Engineer: A tryptophan on a beta strand marks this site on an MbtH-like domain-containing protein, and the binder is an antibody Fv.

The target sequence: MNKAGTMTDHPYLVVRNDEEQYSIWPAGRNLPAGWHEAGFSGAKQECLDHIETVWTDMRPLSLRQGG

The starting heavy and light chains: VH: EVQLVESGGGLVQPGGSLRLSCAASGFTFSSFNMNWVRQAPGKGLEWVGEIKSELNSYTTHYAESVKGRFTISRDDSKNSLYLQMNSLKTEDTAVYYCARPRVIYFEFTHPIKFLDPWGQGTTVTVSS VL: DIVMTQTPLSLSVTPGQPASISCKSSQSFEDDPRKANLNWVLQKPGQSPQRLIYEVTSRASGVPDRFSGSGSGTDFTLKISRVEAEDVGVYYCMQIGEKITFGQGTKLEIK

Predicted structure:
Amino acid sequence: MNKAGTMTDHPYLVVRNDEEQYSIWPAGRNLPAGWHEAGFSGAKQECLDHIETVWTDMRPLSLRQGG
Amino acid sequence: EVQLVESGGGLVQPGGSLRLSCAASGFTFSSFNMNWVRQAPGKGLEWVGEIKSELNSYTTHYAESVKGRFTISRDDSKNSLYLQMNSLKTEDTAVYYCARPRVIYFEFTHPIKFLDPWGQGTTVTVSS
Amino acid sequence: DIVMTQTPLSLSVTPGQPASISCKSSQSFEDDPRKANLNWVLQKPGQSPQRLIYEVTSRASGVPDRFSGSGSGTDFTLKISRVEAEDVGVYYCMQIGEKITFGQGTKLEIK
């Protein structure tokens, strides 16, 4: 999947940690340890909309055992 | 689709009690804090209180106008939020909304906060 | 507790003309990013409230670019560059801190 297509329209990335918690990060800035790109970039509102679609359980992953 | 639906409103006499419900769907209800907001006829919006998620020990907070008379609770197994209203007064007459708070961090230190969604509301009328 | 004061409380605007609504808080938000989360909420006639602006300046999804928010410290403004018939309703500023506080609301009507 080609993410090199970030143009002037994609100032931010959606990022995710190992606990499946999400945040918005400026494109082009190095990610802190423990955070990874989550496959979406765009304007701030577009990133928020994406997060609203994918982050529907606010519990850290480690606490979701057995539902 | 993320949705909140309030119910349980009605007509009640001063000094009476009423229990409102808010049914949640489309998200993991147990992982979110929840709020009640009300609107008296012809008036503005007024925060009633909140209940925090299990992660935050279900702690509750109330507006001073309702403290001691209203109790917020939740049943995560039923995806339901409740408002128990006791010792009702005519000034408690309002449309009552449940609303879901959302906090998303920008650059990890800048919280973006808002309420979304809001329910459609349920009407409580306190009248002699 | 924080008090949010809106002016004006009522606006009547000819279609196509601009509108401006002021919201002033009793305490500054500038020294705490968690307190700088000033929102604007719109309640259209017969509807529940819906979010409009968050984080002082950012438009919620689906909000036209004729809406803009600005401000800092204690003074915040919502502007509509060209009012349309669909913009009628009551506009509230709202802050989200330890408690949630709303302004009194500003009713926007079309002349």

Analyst: Every structure and outcome here comes from prediction, not from an experiment. Numbering is sequential along each chain; binder residues are marked heavy or light, and the rest belong to the target. Heavy CDR3 runs along the strand from Ser23 to Trp25, heavy CDR1 meets the loop around Met58, and the light chain touches the helix carrying Gln45.

Engineer: Quick check on heavy T28I+S30I: gain, loss, or wash?

Analyst: A predicted gain, making this the current lead. In CDR1, heavy Ile28 trades threonine's hydrogen bonds with Thr56 for packing and still touches Asp57. Heavy Ile30 reaches Arg59, where serine had no steady partner. Added nonpolar surface may help, though this design cannot divide the credit.

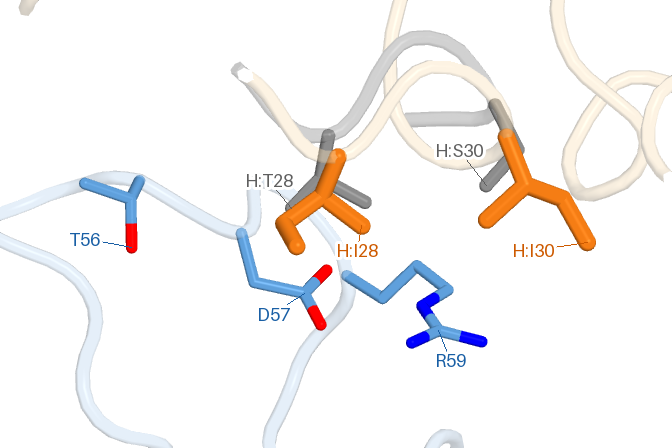
Heavy T28I+S30I beside Thr56, Asp57 and Arg59, with old side chains gray, new ones orange and target residues blue. Dashes in these pictures mark polar contacts in a single prediction; the text goes by what most predictions agree on, which may be fewer bonds.

Engineer: Suppose heavy F108G were present. Would binding be poorer?

Analyst: No, it is predicted to be about as good, and the lead stays. This CDR3 position loses its packing against Val15, Ser23, Trp25, Pro32 and Trp35 but keeps its backbone hydrogen bond to Ser23. The ring seems dispensable.

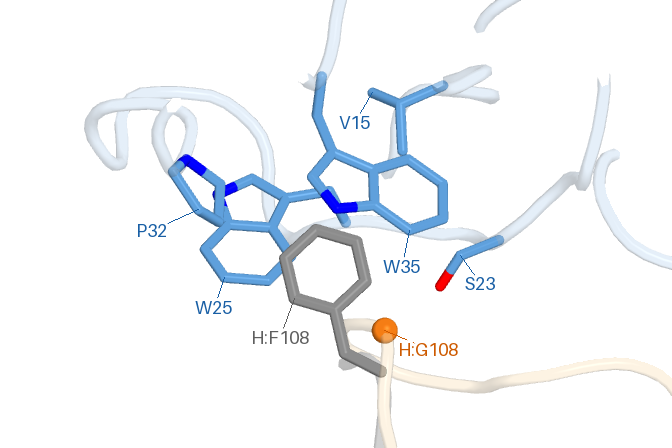
Heavy F108G with target Val15, Ser23, Trp25, Pro32 and Trp35.

Engineer: Does heavy L55V hold the target more tightly?

Analyst: The prediction says yes, so it joins the current lead. In CDR2, leucine only grazes Pro60 and Leu63, whereas valine settles against Arg59 and Leu63. The shorter, branched side chain probably fits better.

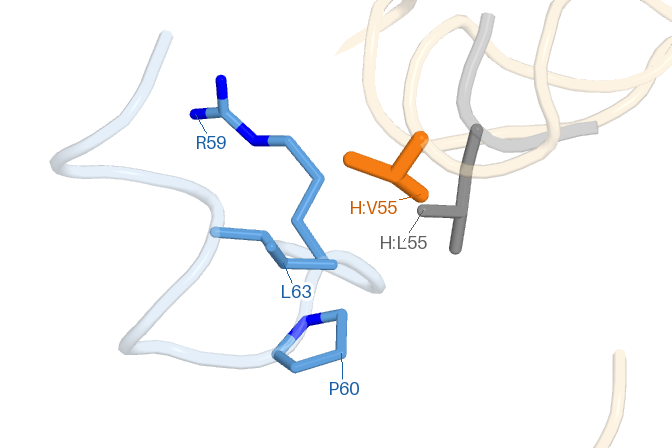
Heavy L55V with target Arg59, Pro60 and Leu63.

Engineer: How does heavy F108Y look?

Analyst: Unremarkable, with predicted binding unchanged, so it is dropped. Tyrosine keeps the Ser23 backbone bond and covers Trp25, Pro32 and Trp35, but no longer Val15. Its hydroxyl brings no evident benefit.

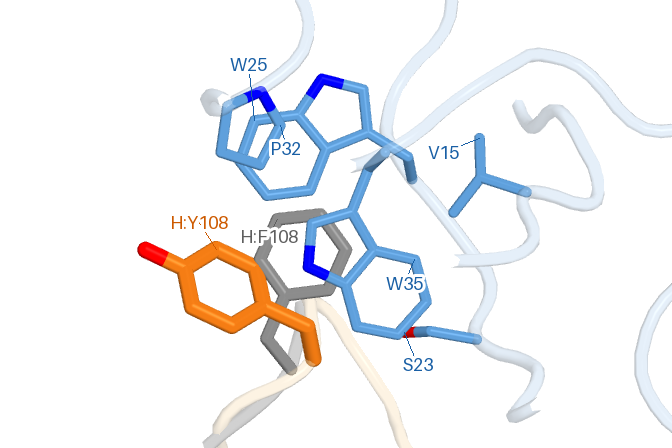
Heavy F108Y with target Val15, Trp25, Pro32 and Trp35.

Engineer: Heavy E107F + light S58M: gain, loss, or wash?

Analyst: A computed wash, and neither is kept. Heavy Phe107 gives up glutamate's salt bridge to Arg29 and backbone bond to Ser23 while reaching Tyr12. Light Met58, in CDR2, lies against Lys44, Gln45 and Leu48, a helix serine hardly touched. New packing may offset the lost polar contacts.

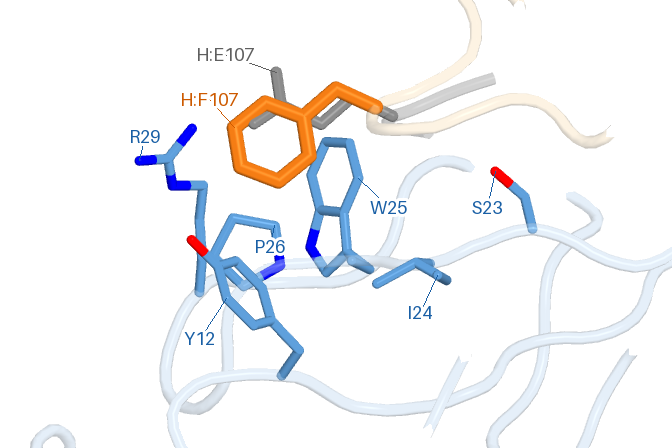
Heavy E107F with target Tyr12, Ser23, Trp25 and Arg29.

Engineer: Suppose we had heavy R102K+Y105N. Would binding suffer?

Analyst: Yes, it is predicted to weaken. Heavy Arg102 in CDR3 hydrogen-bonds to the backbone of Glu52 and Trp55, which lysine merely brushes. Heavy Asn105 keeps its backbone bond to Ser23 but loses the one to Ile24, and heavy Glu107 and Phe108 lose theirs to Ser23. Either mutation could be responsible.

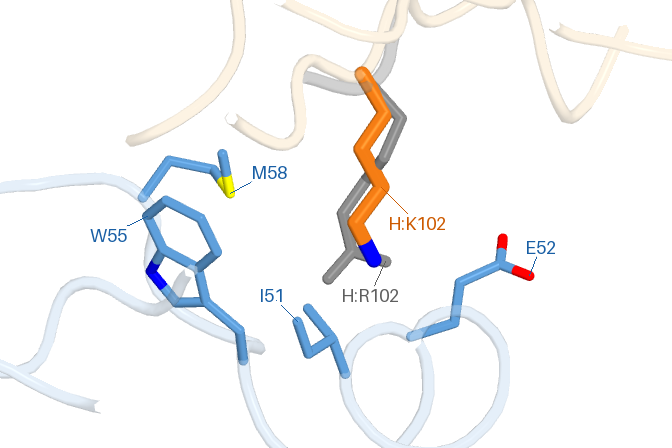
Heavy R102K with target Ile51, Glu52, Trp55 and Met58.

Engineer: Does heavy S31L tighten the grip?

Analyst: No, the predicted grip loosens greatly. Heavy Ser31 nestles against Asp57, Met58 and Arg59 and hydrogen-bonds to the Met58 backbone. With leucine, the complex cannot be placed reliably. Extra bulk and the missing hydroxyl are plausible causes.

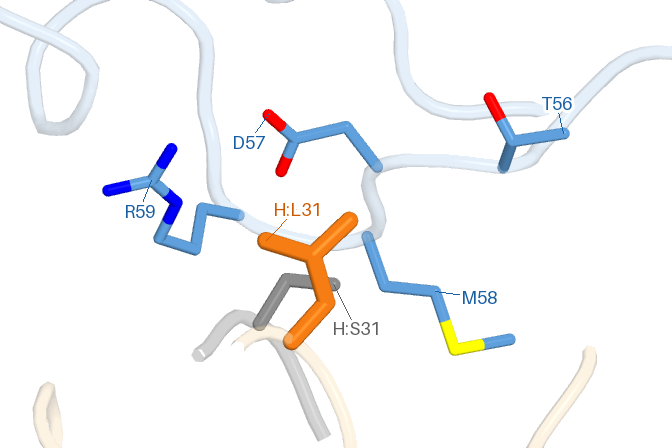
Heavy S31L with target Thr56, Asp57, Met58 and Arg59.

Engineer: How does light V56A look for binding?

Analyst: Unchanged in the prediction, so the lead stands. Neither side chain at this CDR2 position makes steady contact with the target.

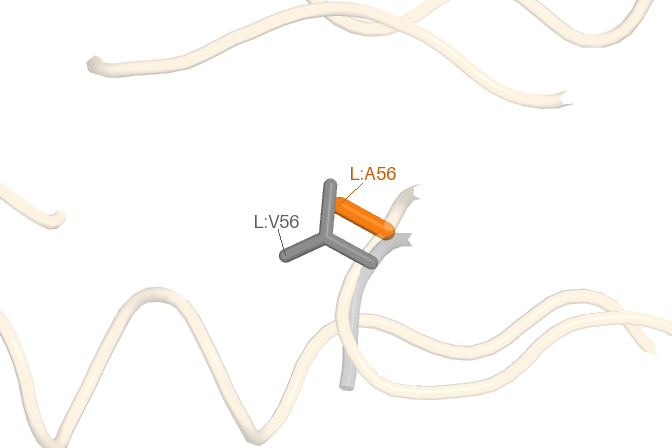
Light V56A, with no target residue near enough to draw.

Engineer: Heavy I28R+S31H: gain, loss, or wash?

Analyst: A large predicted loss. In the lead, heavy Ile28 rests on Asp57 and heavy Ser31 bonds to Met58. This design yields no trustworthy arrangement, so its contacts and each mutation's share are unknown.

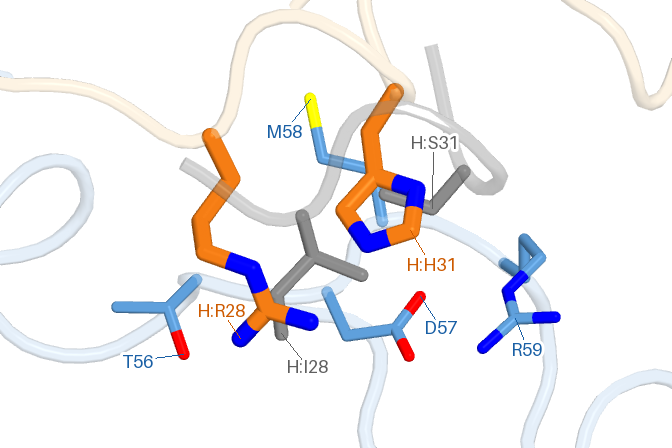
Heavy I28R+S31H with target Thr56, Asp57, Met58 and Arg59.

Engineer: With heavy Y105F + light Y54W, would this be a poorer binder?

Analyst: Yes, far poorer by prediction. Heavy Phe105 keeps tyrosine's backbone bonds. Light Trp54, in the framework, extends its contact from Leu48 to Lys44 and Gln45. However, heavy Ile112 leaves Leu48, and heavy Glu107 and Phe108 lose their Ser23 bonds. The larger ring might displace heavy CDR3, but the lost tyrosine hydroxyls could also matter.

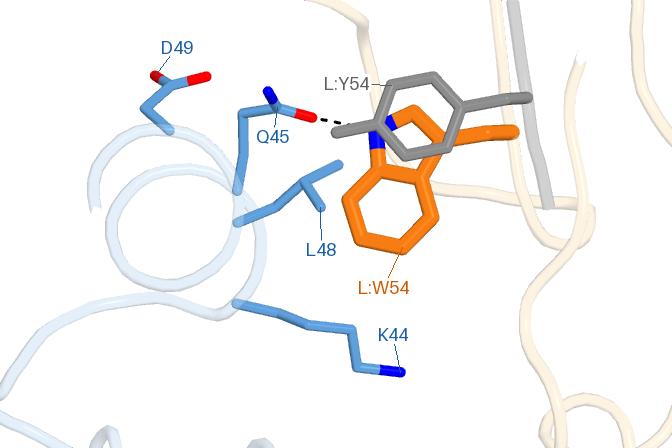
Light Y54W with target Lys44, Gln45, Leu48 and Asp49.

Engineer: Does heavy I28Y+F106M hold on more tightly?

Analyst: No, its modelled hold is much weaker. Heavy Phe106 in CDR3 normally sits among Tyr12, Ile24 and Lys44, and heavy Ile28 on Asp57. No dependable structure emerges to show whether flexible methionine or bulky tyrosine is the trouble.

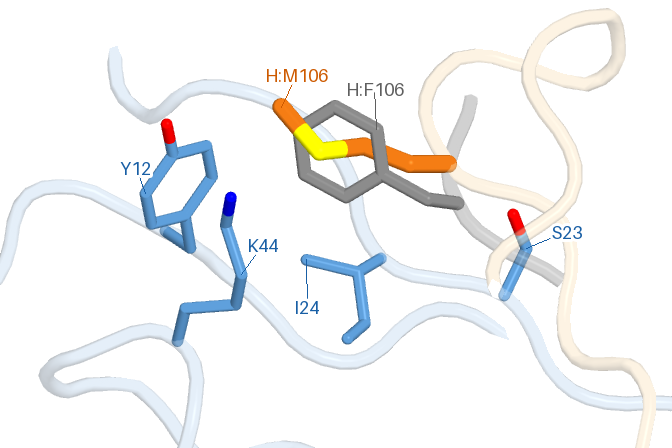
Heavy F106M with target Tyr12, Ser23, Ile24 and Lys44.

Engineer: How does heavy I30A look?

Analyst: Poor; predicted binding deteriorates sharply. Alanine loses isoleucine's contact with Arg59, and heavy Val55 loses it too. This isolates the value of heavy Ile30 and suggests that the two side chains support each other around that arginine.

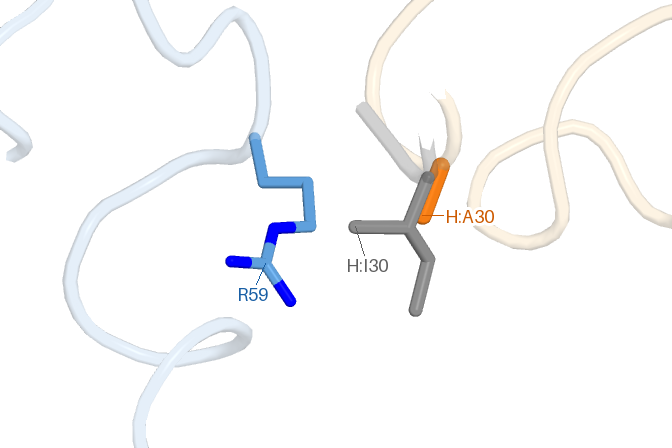
Heavy I30A with target Arg59.

Engineer: Heavy V55E+F108D: gain, loss, or wash?

Analyst: A large computed loss, with no credible docking. Heavy Val55 touched Arg59 and Leu63, and heavy Phe108 covered the Trp25 patch. Burying charge against such largely nonpolar surfaces is probably costly, though either mutation might dominate.

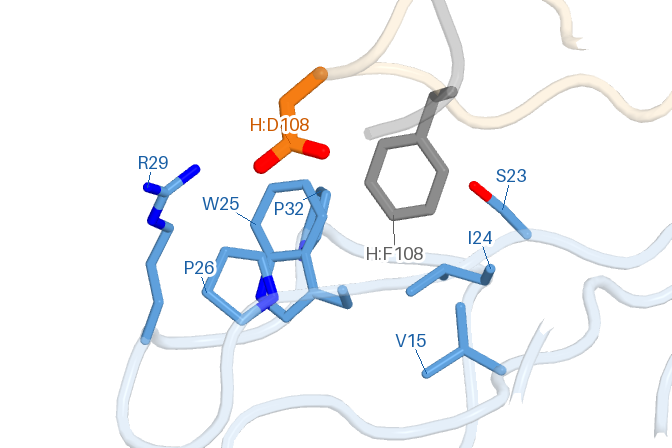
Heavy F108D laid onto the earlier design's pose, with target Val15, Trp25, Arg29 and Pro32.

Engineer: Suppose heavy F32L were present. Would binding weaken?

Analyst: Yes, it is expected to. Both residues touch Met58 from CDR1, although heavy Glu107 loses its Ser23 bond. Aromatic rings often pair well with methionine, but the contacts don't clearly explain this result.

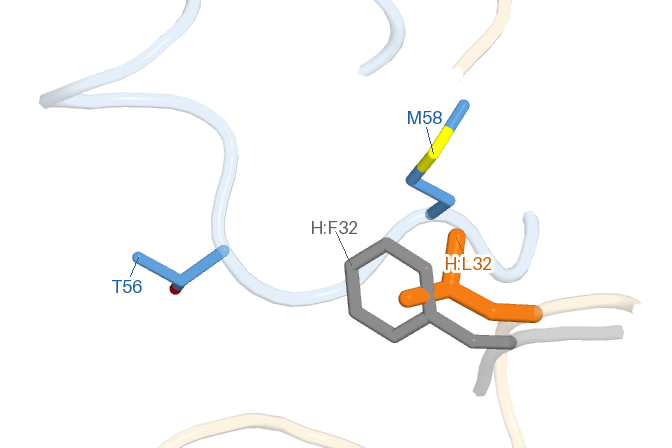
Heavy F32L with target Thr56 and Met58.

Engineer: Does heavy R102Y grip more tightly?

Analyst: No, the modelled grip loosens. Tyrosine contacts Glu52 and Met58 and keeps the bond to the Trp55 backbone, but loses the one to Glu52. Arginine's forked tip may bridge those backbone groups as neither tyrosine nor lysine does.

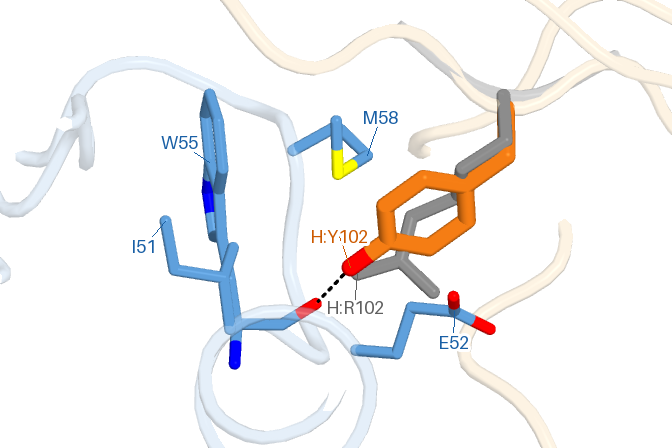
Heavy R102Y with target Ile51, Glu52, Trp55 and Met58.

Engineer: How does heavy S31N look?

Analyst: Very poor for predicted binding, with no reliable placement. Asparagine can form hydrogen bonds, so polarity alone apparently cannot replace serine's fit against Met58.

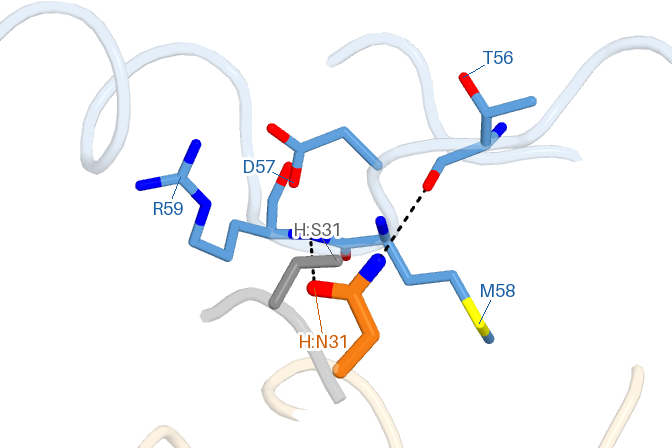
Heavy S31N with target Thr56, Asp57, Met58 and Arg59.

Engineer: And heavy S31K: gain, loss, or wash?

Analyst: A large predicted loss, and the binding geometry is again uncertain. Lysine could in principle pair with Asp57, but like the other replacements it is larger than serine, which suggests there is little room.

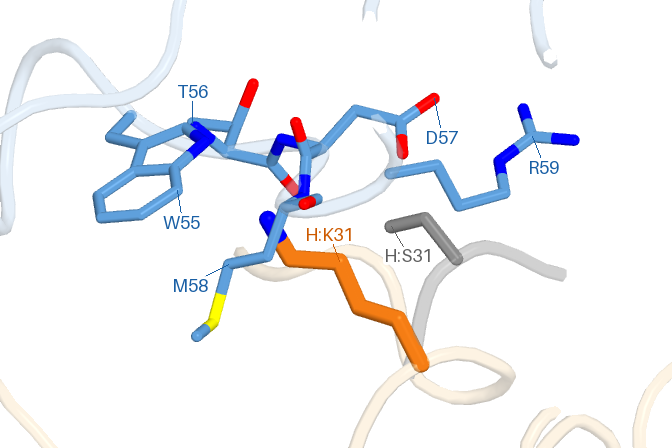
Heavy S31K with target Trp55, Asp57, Met58 and Arg59.

Engineer: Suppose heavy F108I were present. Would this be a poorer binder?

Analyst: No, a better one by prediction, and it becomes the current lead. Isoleucine lets go of Val15 but retains Trp25, Pro32, Trp35 and the Ser23 backbone bond. Nearby, heavy Tyr105 gains packing with Ser23 and heavy Ile104 with Glu52, while heavy Ile104 and Ile112 leave Leu48. A compact hydrophobic residue may let the loop seat better.

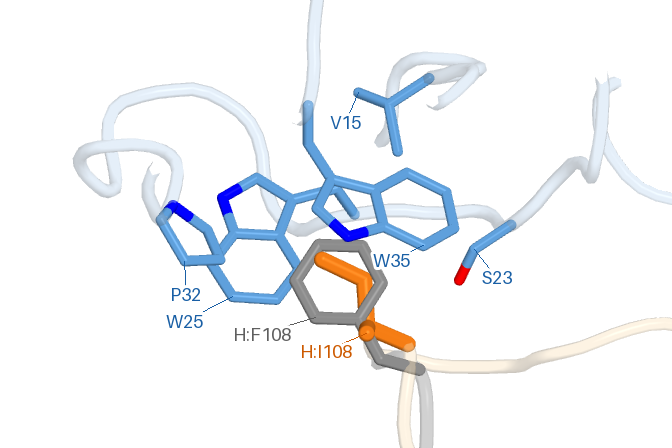
Heavy F108I with target Val15, Ser23, Trp25, Pro32 and Trp35.

Engineer: Which design is best overall?

Analyst: The one carrying heavy T28I+S30I+L55V+F108I. It is predicted to bind far better than the start, with moderate confidence in its modelled interface.

Its sequence: VH: EVQLVESGGGLVQPGGSLRLSCAASGFIFISFNMNWVRQAPGKGLEWVGEIKSEVNSYTTHYAESVKGRFTISRDDSKNSLYLQMNSLKTEDTAVYYCARPRVIYFEITHPIKFLDPWGQGTTVTVSS VL: DIVMTQTPLSLSVTPGQPASISCKSSQSFEDDPRKANLNWVLQKPGQSPQRLIYEVTSRASGVPDRFSGSGSGTDFTLKISRVEAEDVGVYYCMQIGEKITFGQGTKLEIK

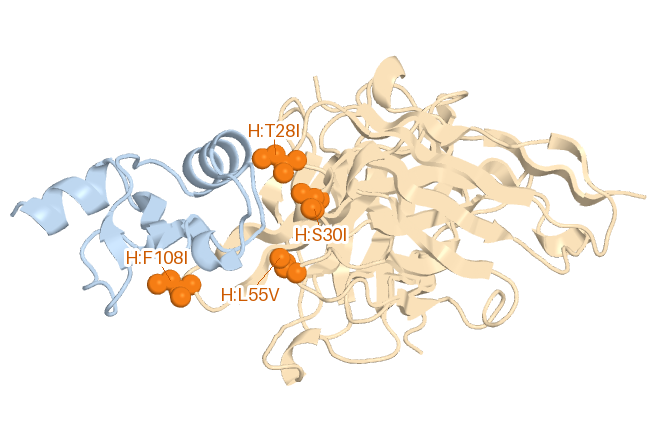
The whole final complex, target pale blue and binder pale orange, with heavy T28I+S30I+L55V+F108I as orange spheres.

Engineer: So what does this target want from a binder?

Analyst: The predictions favor a heavy CDR3 whose backbone pairs with Ser23 and Ile24, with heavy Ile108 on the tryptophan patch and heavy Arg102 bridging the Glu52 and Trp55 backbone. Around Met58 and Arg59, they favor small heavy Ser31, aromatic heavy Phe32, and branched hydrophobic residues at heavy 30 and 55. Heavy Ile28, Tyr105 and Phe106 and light Tyr54 look worth keeping, though that evidence comes only from paired mutations.

They argue against enlarging heavy Ser31, trimming heavy Ile30, replacing heavy Arg102, or putting acids at heavy 55 and 108 together. Neither design that adds light-chain packing on the Gln45 helix improves predicted binding, and both lose bonds to Ser23, so avoid trading the strand pairing for more contact elsewhere.